The target is a nucleotidyltransferase domain-containing protein from the Terrabacteria group.

Target sequence: MHRSDLDTTALNETFKELALAYTEALKADLGEALVAVVLFGSVARGEAGPQSDIDLLVIVSDLPEGRLARHRCLEKADAALEARLRALRQQGILTDFSPLLKTPEEAVHLTPLYFDLLQDGLILYEREGFFSAILERLRASFQRLGARRIRRGKIRYWELKPDYTYGEVFEI

Starting binder sequence: RIRLRILDEFPELDEDYVLVLFFNFQHAFKHGDEEAMRKVYEFAKKLYEEYPDNPEVSYLYHHIKPLFEEFLKERRQ

Here is the predicted structure of the unmutated complex.
């Protein structure tokens, strides 16, 4: 058994547990303002290495404008997990949380990230099925368009409309 | 809902521009259209250089870059 394979499995489980702990800290601090937390990226796929970040989509009501101002809503959750991240750093594991913050109104705007979320995203928390409903609508659109997963070497992506003809305008 | 189509130019960005660029690259990649891929790639690269902290711009650029590089590698034979 290759040593890196064993390390990767345990590491990714540790990162998922950290994401869950971060989610609980967010719930405790933000209460009903927290709408959803979705894990994505290499941790969600089980492919994270020791220097991978923990990618999260965090949906919060009433966020201010500006990235720095929005990040202040995360300060208590960041503080709550700081000791755990420090302990991992002493072991050579250089991870951090990498939250993408959106309001619910922003989150309904579809972006290419959502294609990865449909495939590999893990909803860690949501109120009233908010993000599940977004993914359900995206899945229905993919079915209507005939979207399919394509592999080219090691690269995988979605082909949105295989029967697209030049000049066509379509909706997703 | 977002309307998608192939564009000859990328004149003005709106809130759906990332998805439009993504589709345009994907279509060019499927058909081996290097000129179209390069136009989208260079545009996405400029956006990333200007807004490196924008997560959607970063996602777009880092998604299409390895596809474009793989295309160029395969073309060399």
């Amino acid at each position: 058994m290759h040593r890196s394979d064993l390390d990767t499995t345990a590491l990714n489980e540790t990162f998922k547990e950290l994401a869950l702990a971060y989610t609980e800290a967010l719930k405790a601090d933000l209460g009903e303002a927290l709408v959803a937390v979705v894990l994505f990226g290499s941790v969600a796929r089980g492919e994270a290495g020791p220097q991978s970040d923990i990618d999260l989509l965090v949906i919060v009501s009433d966020l201010p404008e500006g990235r720095l101002a929005r990040h202040r809503c995360l300060e208590k959750a960041d503080a709550a997990l700081e000791a755990r991240l420090r302990a991992l750093r002493q072991q050579g594991i250089l991870t951090d949380f990498s939250p993408l913050l959106k309001t619910p109104e922003e989150a309904v705007h579809l972006t290419p990230l959502y294609f990865d979320l449909l495939q590999d995203g893990l909803i860690l928390y949501e109120r009233e099925g908010f993000f599940s409903a977004i993914l359900e609508r995206l899945r229905a659109s993919f079915q209507r368009l005939g979207a399919r997963r394509i592999r080219r070497g090691k690269i995988r992506y979605w082909e949105l409309k295989p029967d697209y003809t030049y000049g066509e305008v379509f909706e997703i | 809902r977002i309307r998608l189509r192939i564009l000859d130019e990328f004149p003005e960005l709106d809130e759906d521009y990332v998805l439009v660029l993504f589709f345009n690259f994907q279509h060019a990649f499927k058909h081996g259209d290097e000129e179209a891929m390069r136009k989208v790639y260079e545009f996405a690269k400029k956006l990333y250089e200007e807004y490196p902290d924008n997560p959607e711009v970063s996602y777009l650029y880092h998604h299409i870059k390895p596809l474009f590089e793989e295309f160029l590698k395969e073309r060399r034979q």

All structures and binding effects reported here are computed, and none is measured.

## Design 1: L4V and F29Y

Together, L4V and F29Y produce no clear shift in predicted binding, so the starting binder remains the running best. In the binder's strand, Val4 keeps the backbone hydrogen bond and packing with target Phe170 but loses target Ile172, which binder Leu19 now touches. In helix 1, Tyr29 adds a hydrogen bond to target Arg152 and gives up packing against target Tyr157.

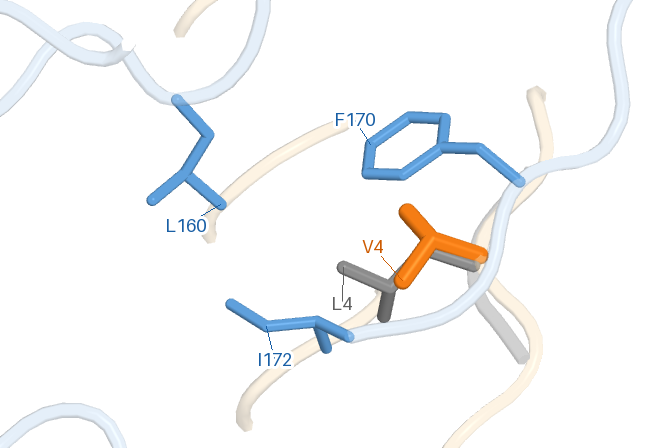
L4V beside target Leu160, Phe170 and Ile172, with the old side chain gray, the new one orange and target residues blue. Dashes in these pictures mark polar contacts in a single prediction; the discussion ignores those that don't recur across predictions.

## Design 2: L19K

The L19K form is predicted to grip the target far less tightly and is discarded. Leu19, in helix 1, rests against target Leu110, Pro112 and Phe115, whereas the lysine variant cannot be placed reliably. Burying a charge in this nonpolar patch is the likely cost.

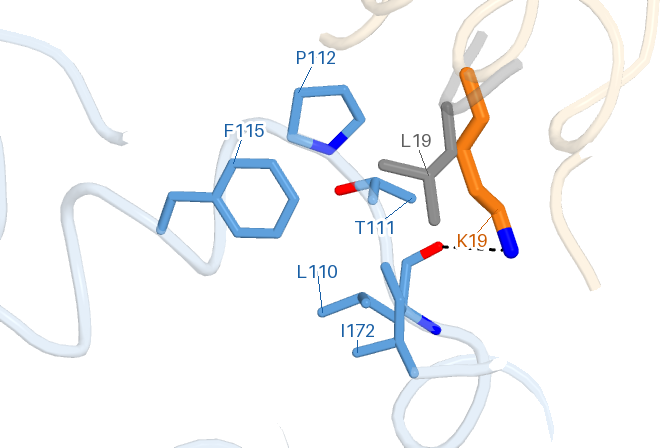
L19K with target Leu110, Pro112, Phe115 and Ile172.

## Design 3: E15Q and E70Q

The expectation is that E15Q with E70Q leaves binding essentially unchanged, and neither is kept. Binder loop residue 15 still lies against target His109, while residue 70 in helix 3 goes from grazing target Ile155 to packing against it. Neither negative charge appears necessary.

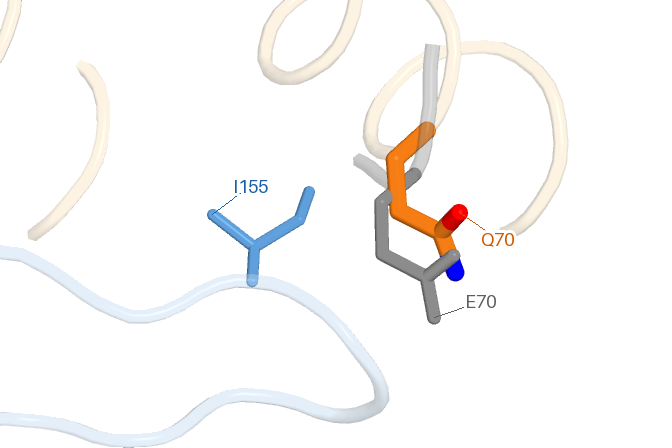
E70Q beside target Ile155.

## Design 4: Y59H

With Y59H, modelled target engagement improves, and this design becomes the running best. Tyr59, in helix 3, packs against target Pro112, Leu113 and Asp116 and hydrogen-bonds to the aspartate. Histidine keeps all of these except the packing on Asp116, and binder Phe22 gains contact with target Leu160. A smaller polar ring may fit better where nonpolar surface meets a carboxylate.

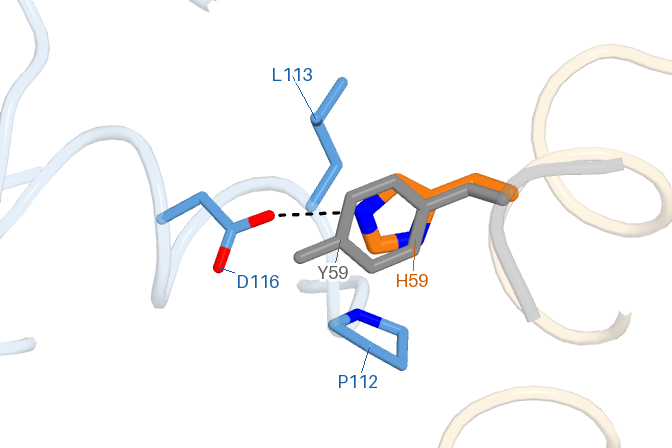
Y59H with target Pro112, Leu113 and Asp116.

## Design 5: R3K

R3K moves predicted binding upward and joins Y59H in the running best. Like arginine, lysine at this strand position lies against target Val169 and Glu171, but it lacks the salt bridge to Glu171. The contacts do not explain the gain.

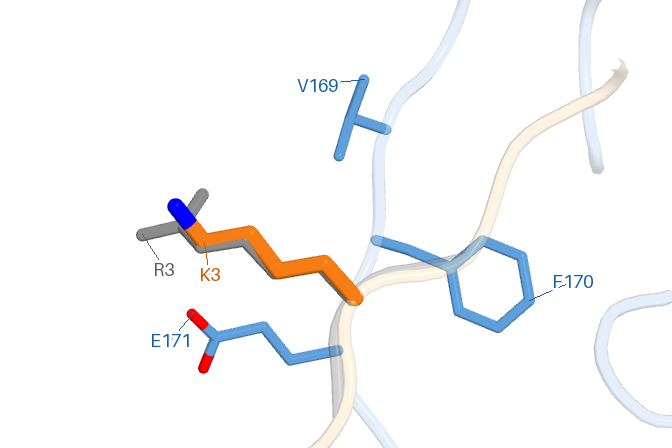
R3K alongside target Val169, Phe170 and Glu171.

## Design 6: I6P

The I6P form is predicted to hold the target less tightly and is not kept. Ile6, in the loop after the binder's strand, packs against target Tyr164 and Tyr166, and its backbone hydrogen-bonds to Tyr164. Proline touches target Tyr166 and Gly167 but loses both interactions with Tyr164, plausibly because it has no amide hydrogen and constrains the backbone.

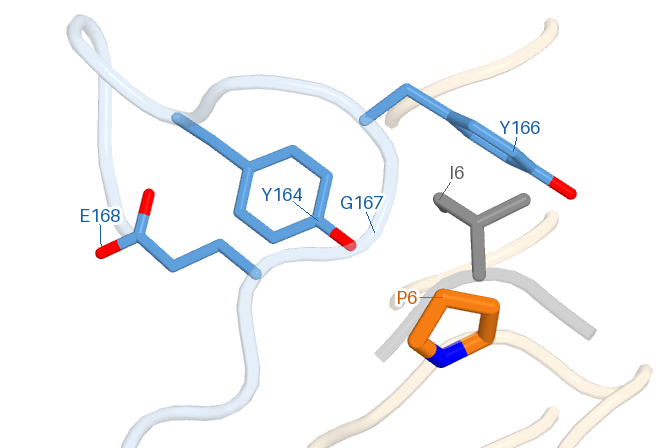
I6P with target Tyr164, Tyr166 and Gly167.

## Design 7: F29L and P55R

F29L with P55R is expected to strengthen binding, and both enter the running best. Leu29 preserves the contact with target Arg152. In helix 3, Arg55 keeps proline's packing against target Leu100 and adds a salt bridge to target Asp55 and hydrogen bonds to the backbone and side chain of target Ser98. Elsewhere, binder Val18 gains target Thr111, and binder Gln26 loses target Tyr157. The new polar contacts are a plausible cause, but neither substitution is tested alone.

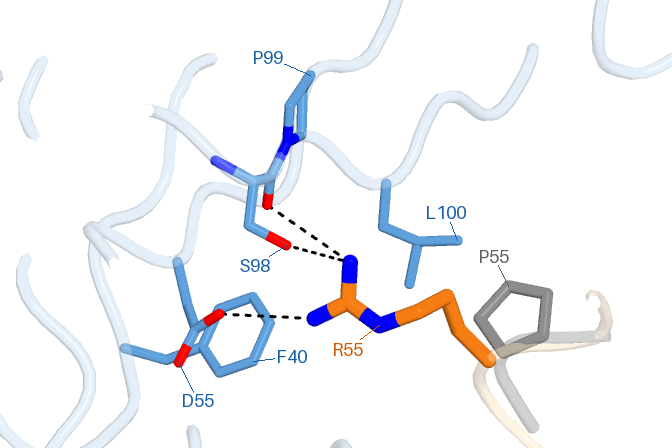
P55R with target Asp55, Ser98 and Leu100.

## Design 8: V18K

Computed engagement with V18K is comparable to the running best, which keeps valine. In helix 1, Lys18 retains target Pro112 but loses target Thr111. Its long side chain may let the charge reach solvent.

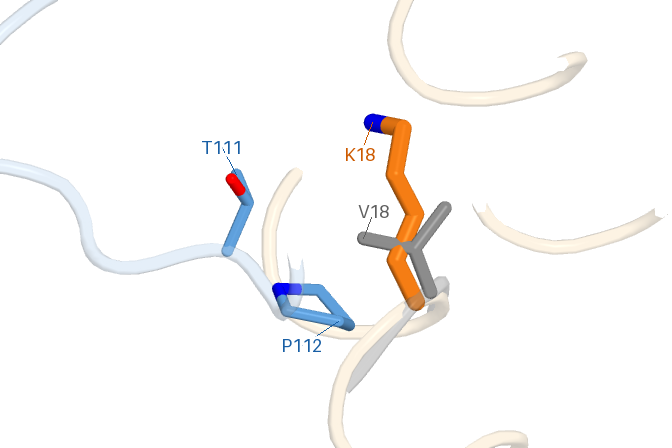
V18K beside target Thr111 and Pro112.

## Design 9: E15K

E15K shifts predicted binding in neither direction and is not adopted. The binder loop still packs against target His109, although the backbone hydrogen bond from residue 15 disappears. Tolerance of a reversed charge suggests that electrostatics matter little here.

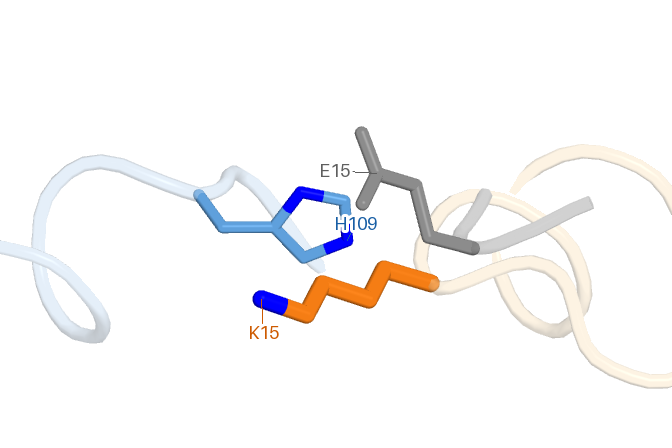
E15K beside target His109.

## Design 10: E15P

The E15P form is modelled to grip about as tightly as the running best, which stands. Pro15 makes no persistent target contact, and neighbouring Asp16 also loses its hydrogen bond to target His109. This loop's hold on the histidine therefore seems dispensable.

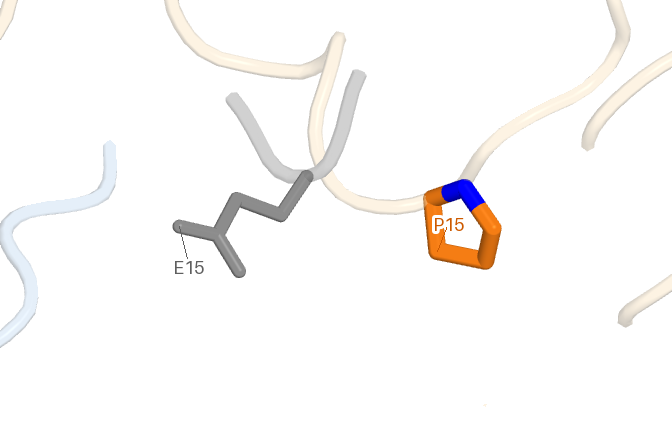
E15P, with the old binder laid onto the new pose and no target residue near enough to draw.

## Design 11: F23D

The expectation is that F23D greatly weakens binding, and it is discarded. Phe23, in helix 1, sits against target Leu160, Tyr164 and Phe170; with aspartate, no dependable bound arrangement emerges. A short, charged side chain probably leaves this hydrophobic site unfilled and is costly to strip of water.

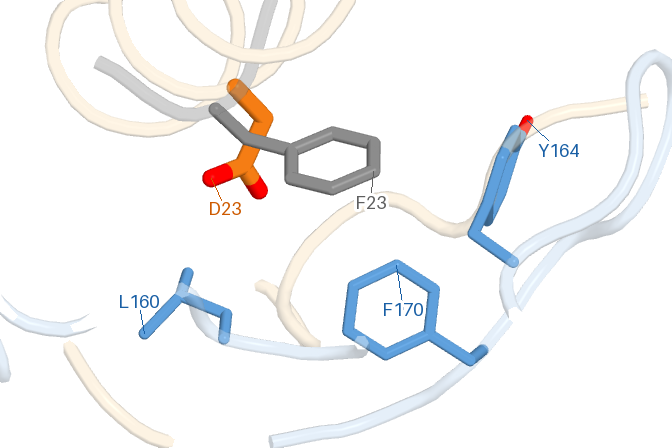
F23D laid onto the earlier design's pose, with target Leu160, Tyr164 and Phe170.

## Design 12: D8Q

With D8Q, predicted engagement is similar to the running best, so aspartate stays. Both side chains hydrogen-bond from this binder loop to target Tyr166, suggesting that the bond needs no charge.

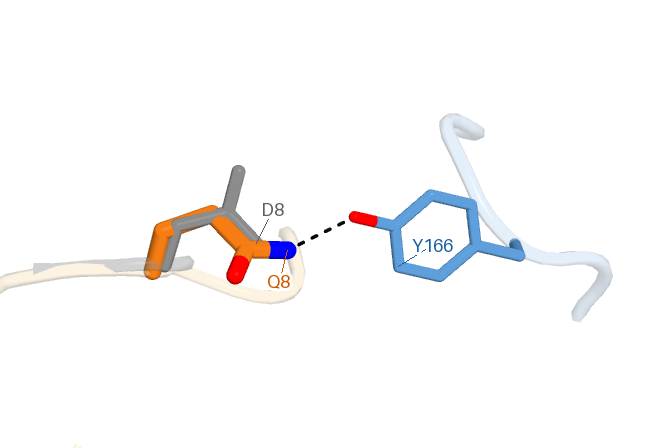
D8Q beside target Tyr166.

## Design 13: R5N and Q26H

R5N with Q26H leaves computed binding about level, and neither is kept. Binder loop residue 5 still touches target Val169. In helix 1, Gln26 hydrogen-bonds to the backbone of target Trp158 and Leu160 and packs against Glu159, whereas histidine rests on target Tyr157 instead. Binder Phe23 also loses target Leu160, and the hydrogen bonds to target His109 disappear. The contacts leave unexplained why these losses cost so little.

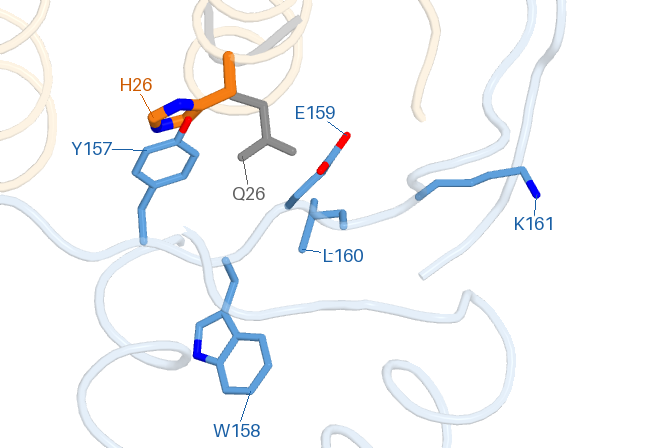
Q26H with target Tyr157, Trp158, Glu159 and Leu160.

## Design 14: L19A and D53A

The form carrying L19A and D53A is predicted to grip far less tightly and is discarded. Ala19 reaches target Pro112 but no longer Leu110 or Phe115, and binder loop residue 53 loses target Arg67. Lost hydrophobic packing at position 19 would agree with the L19K result, although D53A may also contribute.

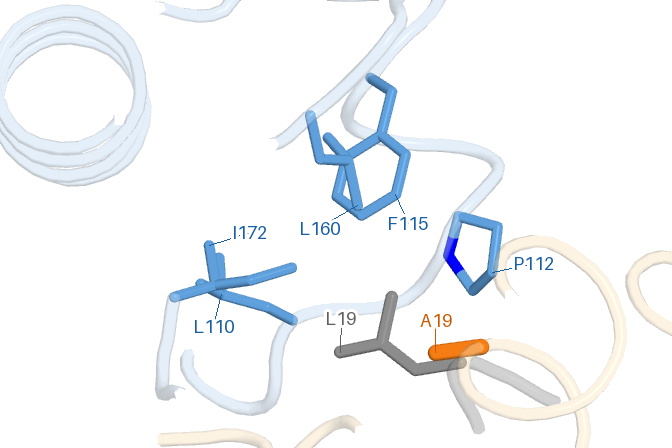
L19A with target Leu110, Pro112 and Phe115.

## Design 15: I2F

I2F is expected to leave binding much the same and is not adopted. This strand residue loses its packing against target Leu110 but keeps its backbone hydrogen bond with target Ile172, while binder Glu15 loses target His109. Backbone pairing may matter more here than the side chain.

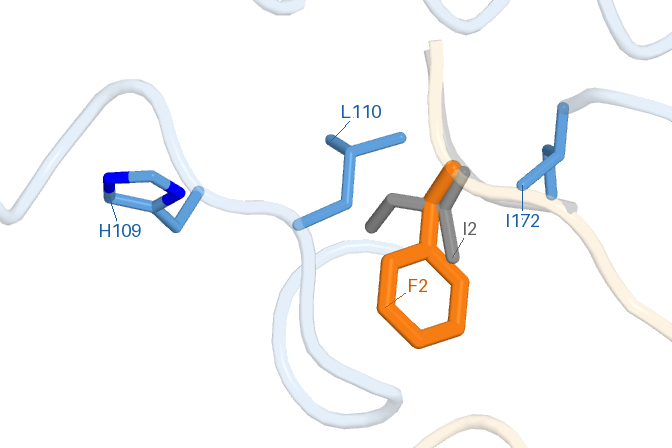
I2F with target His109, Leu110 and Ile172.

## Design 16: E56N

With E56N, modelled engagement falls far below the running best, so glutamate stays. Glu56, in helix 3, forms a salt bridge with target Lys102, hydrogen-bonds to target Thr111 and packs against Thr111 and Leu113. The asparagine variant has no reliable placement, probably because a shorter, neutral side chain cannot sustain this network.

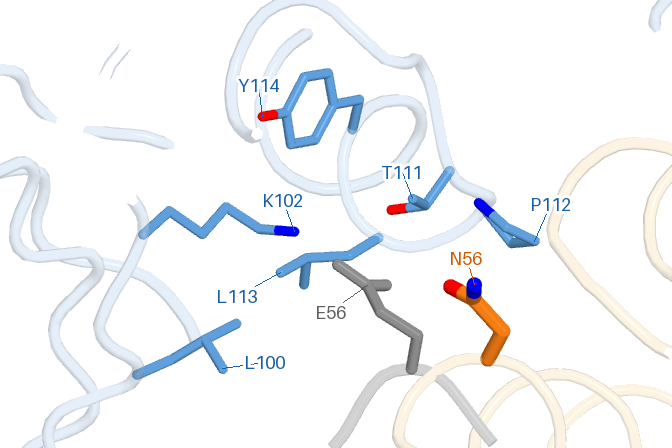
E56N with target Lys102, Thr111 and Leu113.

## Design 17: E15Y and E56Y

E15Y with E56Y sends predicted binding sharply downward, and neither is kept. No credible complex is obtained, so new contacts cannot be assigned. Replacing binder Glu15, beside target His109, is tolerated in earlier designs, whereas replacing binder Glu56, which pairs with target Lys102, is not. E56Y is thus the likelier cause, though it is not tested alone.

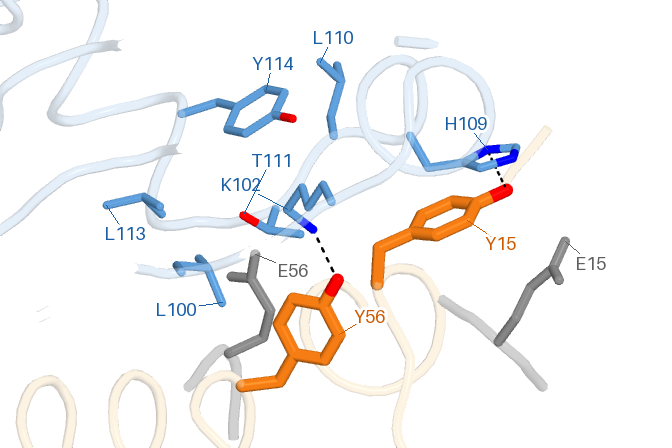
E56Y and E15Y with target Lys102, His109, Thr111 and Leu113.

## What the target favors

The overall best is design 7, which carries R3K, F29L, P55R and Y59H and is predicted to bind far better than the starting binder.

Final binder sequence: RIKLRILDEFPELDEDYVLVLFFNFQHALKHGDEEAMRKVYEFAKKLYEEYPDNREVSHLYHHIKPLFEEFLKERRQ

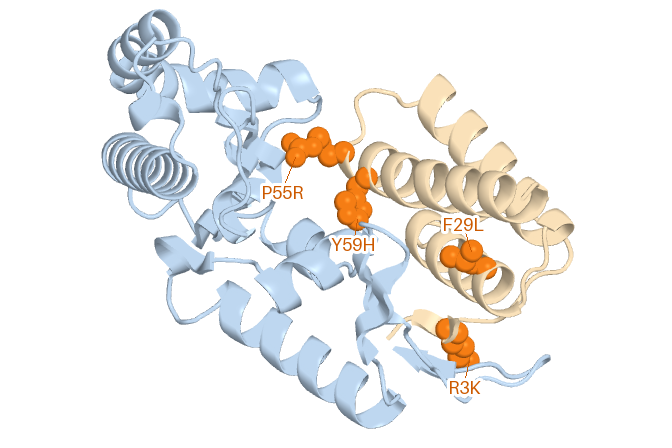
The final complex, with the target pale blue, the binder pale orange and side chains that differ from the start as orange spheres.

The predictions favor a hydrophobic face on binder helix 1, with a leucine-sized residue at 19 against target Leu110, Pro112 and Phe115, and a large nonpolar residue at 23 against target Leu160, Tyr164 and Phe170. Beside this face, binder residues 2 and 4 pair through their backbones with target Ile172 and Phe170, and residue 6 does better with a backbone free to bond to target Tyr164.

On helix 3, they favor glutamate at 56 for target Lys102 and Thr111, and histidine over tyrosine at 59 near target Asp116. Arginine at 55, reaching target Asp55 and Ser98, is favored in combination with leucine at 29. In the strand, lysine is preferred to arginine at 3 for no evident structural reason.

Binder positions 2, 8, 15 and 18 accept the substitutions tried without predicted gain. The predictions argue against charge at 19 or 23, proline at 6 and loss of Glu56, and probably also against shrinking residue 19.